Interviewer: The target is a NUMOD4 domain-containing protein from Caudoviricetes.

Target sequence: MVSEQEEWVVVAEYPNYAVSNHGRVINTQYNRELTPRPNDKGYLRVTLCHEGKCREFYIHKLVAFCFFDFPLEDQVVHYDGDTTNNTVSNLYLRKRVRQVTTARPLEGSETQEFNRQWGKKVRIVETGEVFRTVRDCASYINGDYSSIYAVLRGHRDSHRGFTYEYH

Starting nanobody, numbered sequentially: QVQLVESGGGLVQAGGSLRLSCAASGSISDFYMMGWYRQAPGKQREVVATSNEGVTPFYADSVKGRFTISRDNDKNTVDLQMNNLKPEDTADYYCRAMIYYDDDDGESYWGQGTQVTVSS

Predicted complex (target, then binder):
């Protein structure tokens, strides 16, 4: 089922850009739609710039990040297999079971290598340990990921004796 | 390397049925998606149906209720049962298999196609 009403969400870390549930990306400062560029495998990308810093983003991941409101550990896949169809209704989330069956802290070079362009890693303040996702952190401490989000949002002081921050 | 081989195409009268089959062979066997696409003369290739792990199959609106996709993960095969065929279903039908190596993109393998012709 495809929504006919187009809805727009501003990209939080790139506030001069918005993405729609139809997979369109606009520069809101100039009211200009960005032209997607495919990679060699047919996935559409756009370049976003903020404060002189430019990064390339996959559109399907931008759409999912803005419209699904969930941690980024899941794969974002195209329901009909058309990698150019980035409408929200054609995107779904798939658990990445084989890669994250046991959470572990990231090391220094892994931290840089695993910093994804729109995902935010989480750090246990007291230990300095960094995790790719909030859910990995929760699994590591044998805790609850929603409580970690509550700490991150300032709605709770601690969880399992720790405090957390985005890395 | 992956090789996809389609079979089951042919000539059929309107209202009839055909079953397409596709087998994947080679060093990769854990595809997240296998599906069927078609291309009529002078038109762009379009999705017909996909079988994705963990979710219900996708069907194009034009084939819902008439076509059924089924997948056998042990044999790495995907079949398309096509019932109540119409002349507008006439096309080359292509099997596709996809694997994701990374969050950012994946890889796609295509078969050579099998022709379906539906006469009125």
């Amino acid at each position: 089922m495809v929504s006919e009403q187009e809805e727009w969400v501003v990209v939080a870390e790139y506030p001069n850009y918005a993405v729609s549930n139809h997979g369109r990306v606009i520069n809101t400062q100039y009211n200009r739609e960005l032209t997607p560029r495919p990679n060699d495998k047919g996935y559409l990308r756009v370049t976003l710039c903020h404060e002189g810093k430019c990064r390339e983003f996959y559109i399907h991941k931008l759409v999912a990040f803005c419209f699904f409101d969930f941690p980024l550990e899941d794969q974002v896949v195209h329901y009909d297999g058309d990698t150019t169809n980035n409408t929200v209704s054609n995107l779904y989330l798939r658990k990445r079971v084989r890669q994250v069956t046991t959470a572990r802290p990231l090391e220094g070079s892994e931290t840089q290598e695993f910093n994804r362009q729109w995902g935010k890693k989480v750090r246990i303040v007291e230990t300095g340990e960094v995790f790719r996702t909030v859910r990995d952190c929760a699994s590591y401490i044998n805790g609850d990921y929603s409580s970690i989000y509550a700490v991150l949002r300032g709605h709770r002081d601690s969880h399992r004796g720790f405090t957390y921050e985005y890395h | 390397q992956v090789q996809l081989v389609e079979s089951g195409g042919g000539l059929v009268q309107a209202g009839g049925s055909l079953r397409l089959s596709c087998a994947a062979s080679g060093s990769i066997s854990d595809f997240y998606m296998m599906g069927w696409y078609r291309q009529a003369p002078g038109k762009q290739r379009e999705v017909v149906a996909t079988s994705n792990e963990g979710v219900t199959p996708f069907y194009a609106d034009s084939v819902k209720g008439r076509f059924t996709i089924s997948r056998d993960n042990d044999k790495n095969t995907v079949d398309l049962q096509m019932n109540n065929l119409k002349p507008e279903d006439t096309a080359d039908y292509y099997c596709r298999a996809m694997i994701y190596y990374d969050d950012d993109d994946g890889e796609s393998y295509w078969g050579q196609g099998t022709q379906v012709t539906v006469s009125s």

Designer: Every structure and effect here is computed by prediction, not measured.

Interviewer: The first variant changes the nanobody's Met33 to Leu, Thr56 to Ser and Gly106 to Tyr. On the target, Met33 grazes Gly81, Thr56 hydrogen-bonds to Tyr79, and Gly106's backbone bonds to Tyr43. Is predicted affinity enhanced?

Designer: Yes, greatly, making this the incumbent. The pose shifts, and Tyr106 in CDR3 lies against target Lys41, Tyr43 and Thr83, its backbone bonding to Lys41. Leu33 contacts only lightly, and Ser56 keeps just the backbone bond. The ring plausibly covers surface that glycine cannot, though the edits share credit.

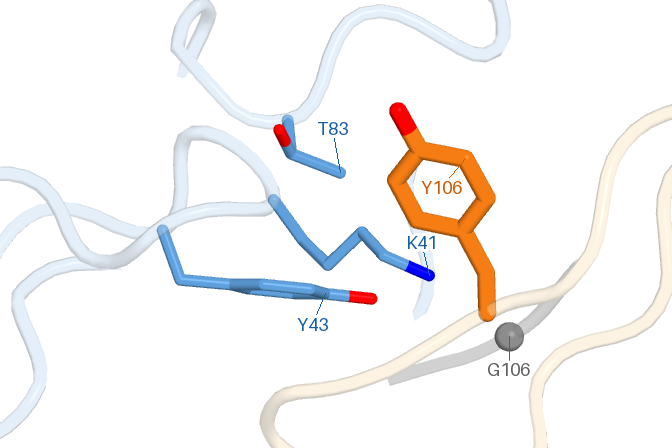
Gly106 to Tyr, with the old residue gray, the new orange, and target Lys41, Tyr43 and Thr83 blue. Dashes in these pictures mark polar contacts in a single prediction; the text follows the consensus of the predictions, so the two can differ.

Interviewer: What would you anticipate from Ser56 to Thr, Phe58 to Tyr and Tyr106 to Asp? Phe58, in CDR2, rests on target Tyr79 and Asp80.

Designer: A large predicted decline. Position 58 keeps its contacts and Thr56 regains its side-chain bond. Asp106 bonds to Tyr43 but loses the packing against Lys41 and Thr83, the likeliest cost.

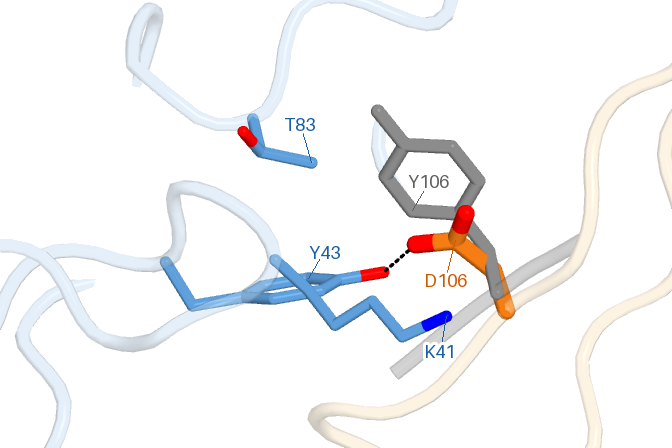
Tyr106 to Asp beside target Lys41, Tyr43 and Thr83.

Interviewer: Gain, loss or no change from Tyr32 to Asp, Leu33 to Met, Asp104 to Tyr and Tyr106 to Asp? Tyr32, in CDR1, leans on target Arg94, while Asp104 contacts target Asn39, Tyr43 and Tyr58.

Designer: No real predicted change, so the incumbent stays. Asp32 forms salt bridges with target Arg94 and Arg98, and Tyr104 preserves the packing. The new charge pairing may offset losing the ring at 106.

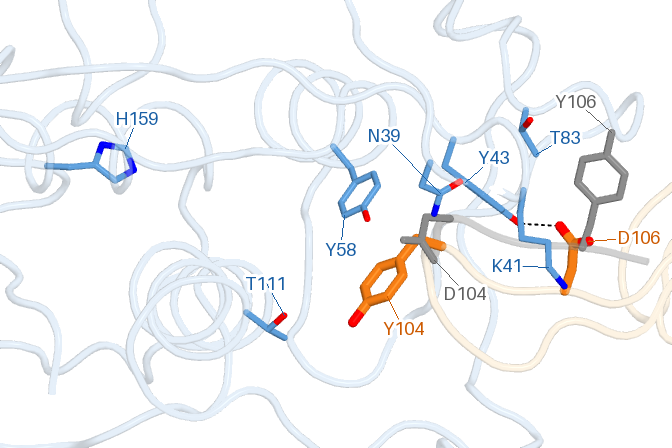
Asp104 to Tyr and Tyr106 to Asp near target Asn39, Lys41, Tyr43 and Tyr58.

Interviewer: Thr50 bonds to target Tyr79's backbone and touches Asp80; Asp105 pairs with target Lys41. Is binding enhanced by Thr50 to Trp, Asp105 to Pro and Tyr106 to Asn?

Designer: No, it is predicted to fall sharply, with no reliable pose. Tryptophan may be too bulky at 50, and proline cannot make the salt bridge.

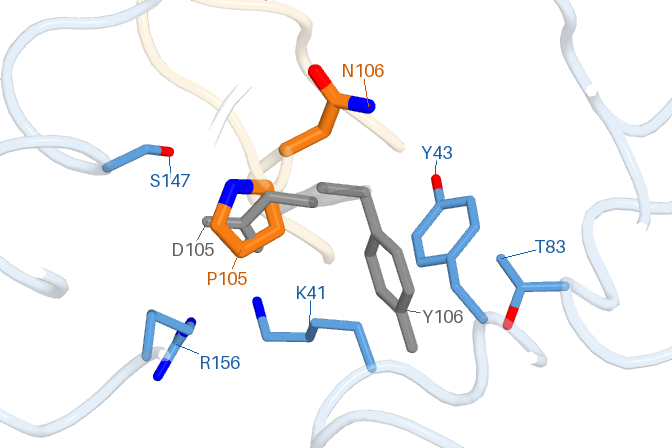
Asp105 to Pro and Tyr106 to Asn with target Lys41, Tyr43 and Thr83.

Interviewer: Do Phe58 to Ile, Asp102 to Pro, Asp103 to Glu and Asp105 to Ser improve binding? Asp102's backbone bonds to target Gln75; Asp103 bonds to target His60 and pairs with target Lys61 and Arg96.

Designer: No, predicted binding is much worse and the placement uncertain. Proline might distort CDR3, but the cause is unresolved.

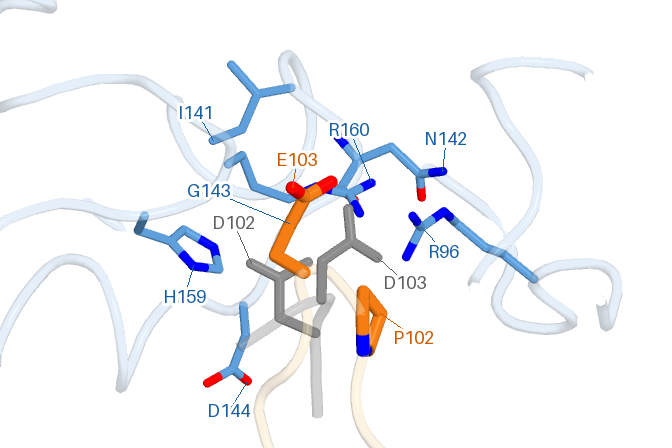
Asp102 to Pro and Asp103 to Glu with target Arg96, His159 and Arg160.

Interviewer: Tyr100 touches target Val77 and bonds to His78's backbone. Do Tyr100 to His and Asp104 to Glu enhance affinity?

Designer: No, the prediction is plainly weaker. Glu104 gains a salt bridge to target Lys61 but drops the bond to target Tyr58. His100 loses the His78 bond, perhaps lacking tyrosine's reach.

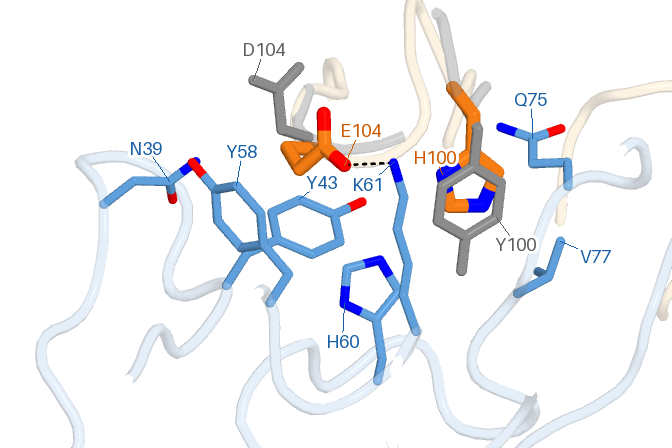
Tyr100 to His and Asp104 to Glu near target Tyr58, Lys61 and Val77.

Interviewer: What about Leu33 to His, Pro57 to Leu, Arg96 to Tyr and Asp104 to Gln? Pro57 brushes target Tyr79, and the nanobody's Arg96 bonds to target Gly81's backbone.

Designer: A steep predicted decline, without a dependable pose. Losing arginine's bond could contribute, but no edit can be singled out.

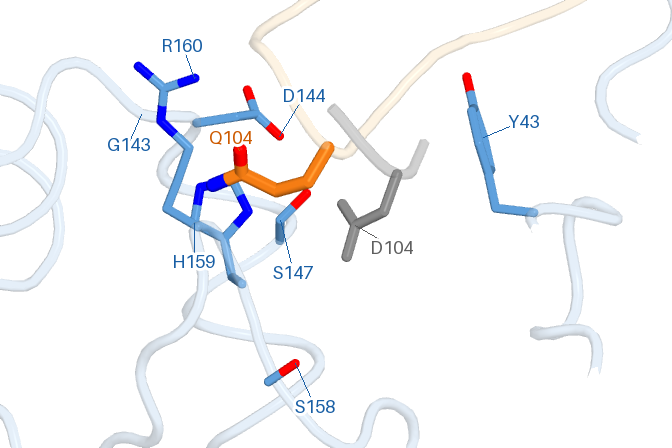
Asp104 to Gln with target Tyr43, Asp144 and His159.

Interviewer: Gain, loss or no change from Asp30 to Glu, Thr50 to Asp, Tyr101 to His and Asp104 to Met? Asp30 has no lasting contact, and Tyr101 skims target Gln75.

Designer: A heavy predicted loss, and the pose is unsettled. An acid at 50 might repel target Asp80.

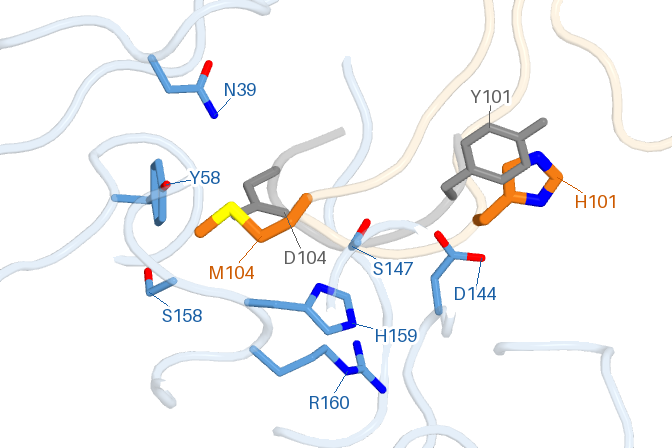
Tyr101 to His and Asp104 to Met with target Asn39 and Tyr58.

Interviewer: Is binding enhanced by Asp30 to Glu, Tyr32 to Lys, Asp105 to Asn and Tyr106 to Arg? The last three positions face target Arg94 or Lys41.

Designer: No, it is greatly diminished in the prediction, with no convincing placement. Adding positive charge and removing an acid probably suits those basic residues poorly.

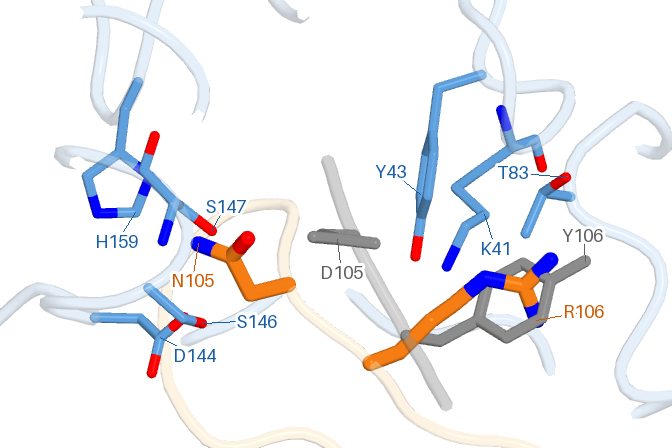
Asp105 to Asn and Tyr106 to Arg with target Lys41, Tyr43 and Thr83.

Interviewer: Do Phe58 to Asn and Asp103 to Gly improve binding?

Designer: No, the prediction is far worse and offers no trustworthy pose. The ring against target Tyr79 and the acid pairing with target Lys61 and Arg96 both go; either could matter.

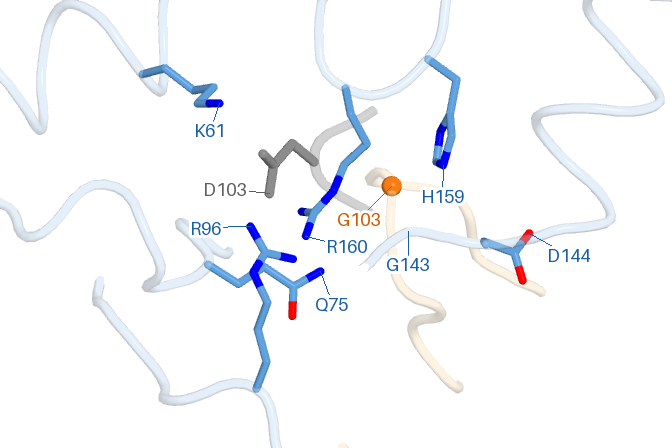
Asp103 to Gly with target Lys61, Gln75 and Arg96.

Interviewer: Does replacing two contacting rings, Tyr32 to Lys and Tyr106 to Leu, enhance affinity?

Designer: No, predicted affinity drops steeply. Lys32 puts positive charge beside target Arg94, and Leu106 packs against Tyr43 but not Lys41 or Thr83. Repulsion and reduced coverage may both contribute.

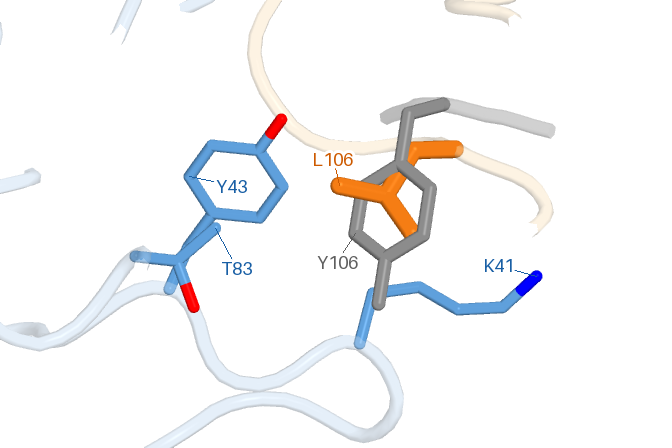
Tyr106 to Leu beside target Lys41, Tyr43 and Thr83.

Interviewer: What would you expect from Leu33 to Arg, Phe58 to Glu and Asp102 to Tyr? Leu33 lightly touches the target from His78 through Gly81.

Designer: A large predicted decline, with the placement in doubt. Glu58 would trade a ring for an acid near target Asp80, a plausible mismatch.

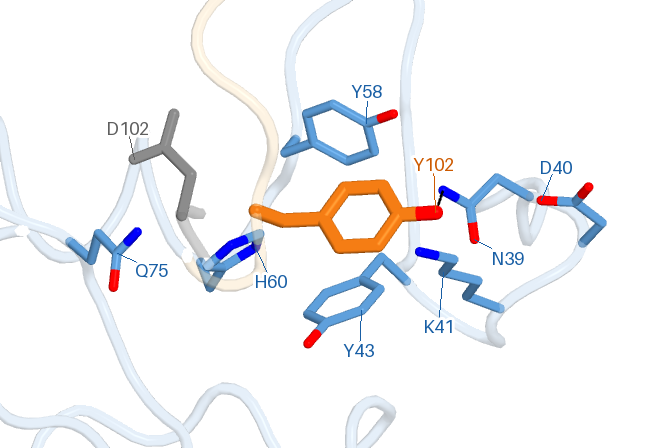
Asp102 to Tyr with target Tyr58, His60 and Gln75.

Interviewer: Gain, loss or no change from Pro57 to Ile, Phe58 to Arg and Asp103 to Val?

Designer: A large predicted loss. Arg58 still reaches target Tyr79, but the pose shifts and Thr50 loses its contacts. Val103 gives up the salt bridges. Both CDR2 and CDR3 seem less well anchored.

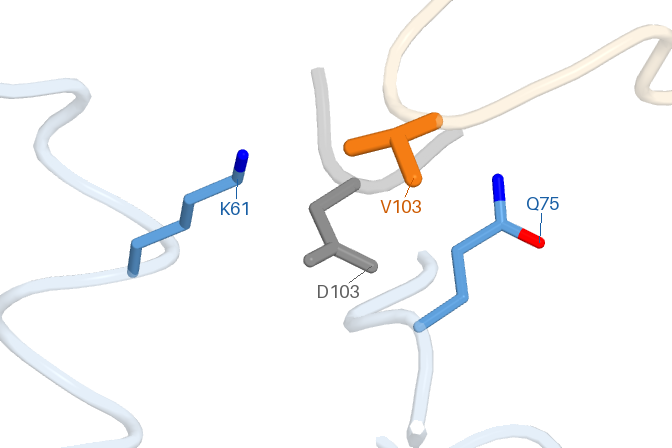
Asp103 to Val beside target Lys61 and Gln75.

Interviewer: Tyr32 still leans on target Arg94, and Ile99 has no persistent contact. Is binding enhanced by Tyr32 to Asp and Ile99 to Arg?

Designer: Yes, plainly, in the prediction, and this becomes the incumbent. Asp32 keeps the packing and adds a salt bridge to Arg94. Arg99 finds no stable partner, so charge pairing at 32 is the likelier explanation.

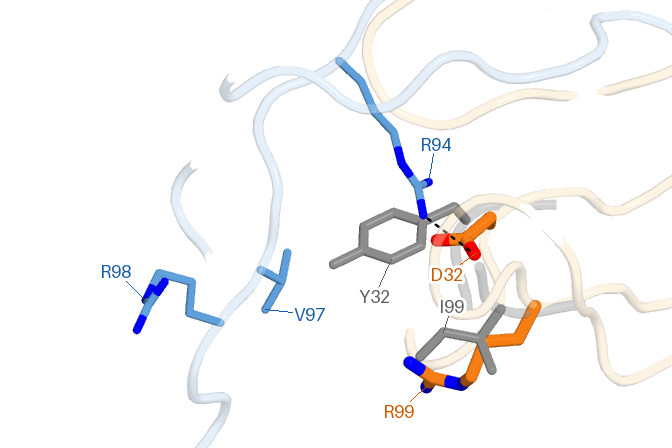
Tyr32 to Asp and Ile99 to Arg near target Arg94, Val97 and Arg98.

Interviewer: Do Pro57 to Leu, Tyr101 to Trp and Tyr106 to Arg improve binding? Neither Pro57 nor Tyr101 now holds a contact.

Designer: No, predicted binding is much worse. Trp101 reaches target Arg98, but Arg106 loses the packing against Lys41 and Thr83, again suggesting that the ring matters.

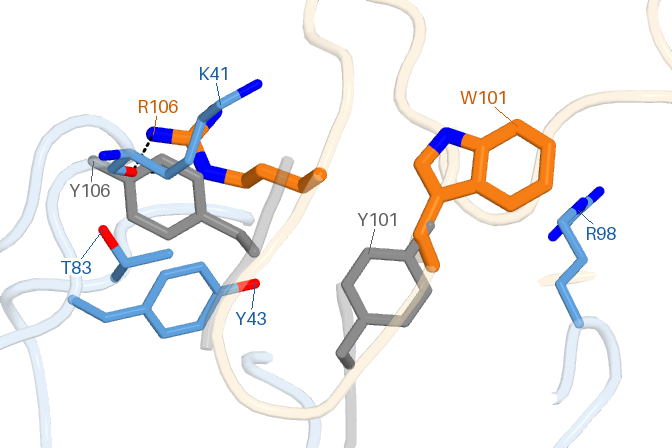
Tyr101 to Trp and Tyr106 to Arg near target Lys41, Tyr43 and Arg98.

Interviewer: Ser56 now only grazes target Tyr79, and Asp105 pairs with Lys41. Do Ser56 to Ala and Asp105 to Trp enhance affinity?

Designer: No, predicted affinity is comparable, so the incumbent stays. Trp105 lies against target Asp40 and Lys41, perhaps making up for the salt bridge. Ala56 keeps the light contact.

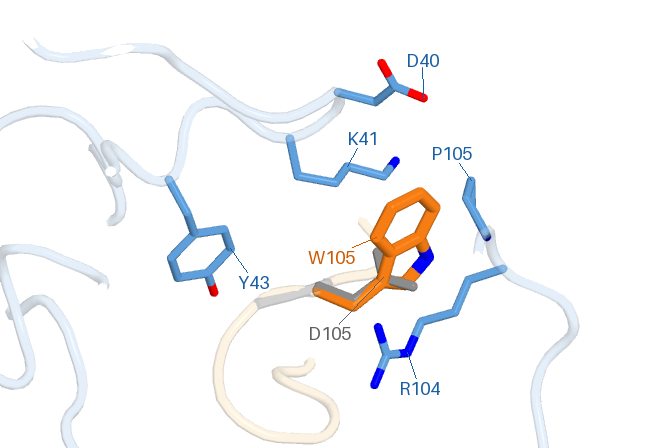
Asp105 to Trp beside target Asp40, Lys41 and Tyr43.

Interviewer: What would you anticipate from Tyr101 to Leu, Asp102 to Ser, Asp104 to Thr and Ser108 to Asp? Asp102 contacts target Gln75 and Arg156; Asp104 still meets target Asn39, Tyr43 and Tyr58; Ser108 has no regular partner.

Designer: A clear predicted improvement, and a new incumbent. Ser102 and Thr104 keep their backbone bonds, Leu101 brushes target Arg98, and Asp108 stays unengaged. The pose shifts so that Asp30 and Asp32 both pair with Arg98, which may explain the gain, although Arg99 also nears that positive charge.

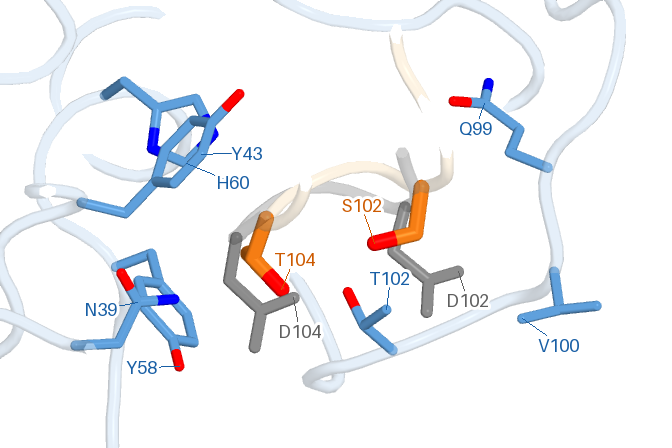
Asp102 to Ser and Asp104 to Thr near target Asn39, Tyr43 and Tyr58.

Interviewer: Gain, loss or no change from Thr50 to Lys, Arg99 to Gln and Leu101 to Tyr? Thr50 still sits against target Tyr79 and Asp80, and Arg99 against Arg98.

Designer: A large predicted loss, with no credible pose, despite removing a like-charge pairing. Lysine may not fit where threonine does.

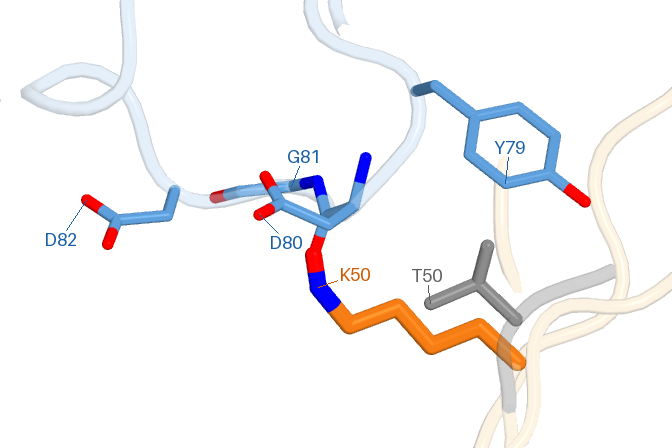
Thr50 to Lys beside target Tyr79, Asp80 and Gly81.

Interviewer: Which design is best overall?

Designer: The incumbent, carrying Asp32, Leu33, Ser56, Arg99, Leu101, Ser102, Thr104, Tyr106 and Asp108. Its modelled interface is confident, and its predicted binding is far better than the start's.

Final sequence: QVQLVESGGGLVQAGGSLRLSCAASGSISDFDLMGWYRQAPGKQREVVATSNEGVSPFYADSVKGRFTISRDNDKNTVDLQMNNLKPEDTADYYCRAMRYLSDTDYEDYWGQGTQVTVSS

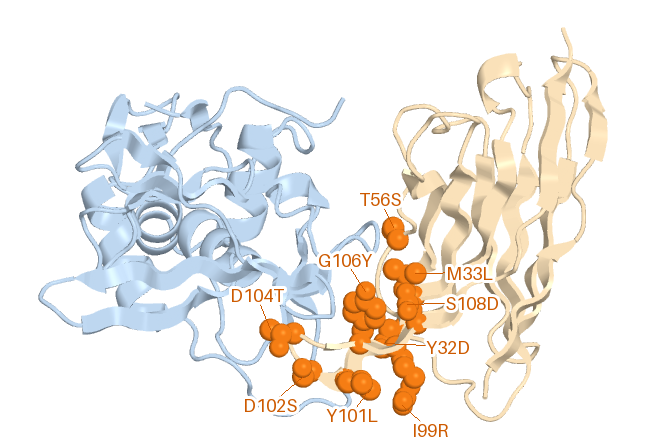
The final complex, target pale blue and nanobody pale orange, with changed side chains as orange spheres.

Interviewer: What does this target want from a binder?

Designer: The predictions favor tyrosine at 106 against target Lys41, Tyr43 and Thr83, and acids at 30 and 32 facing target Arg94 and Arg98. They favor keeping Asp103 for target Lys61 and Arg96, and Tyr100 against target Val77. The target loop from Tyr79 to Gly81 suits small, polar Thr50 and aromatic Phe58, supported by the nanobody's Tyr37, Asn52 and Arg96. Positions 56, 104 and 105 tolerate some variety.

They disfavor lysine at 32, bulk or charge at 50, and replacing Phe58, Asp103 or Tyr106. Since edits always come in groups, each preference remains an inference.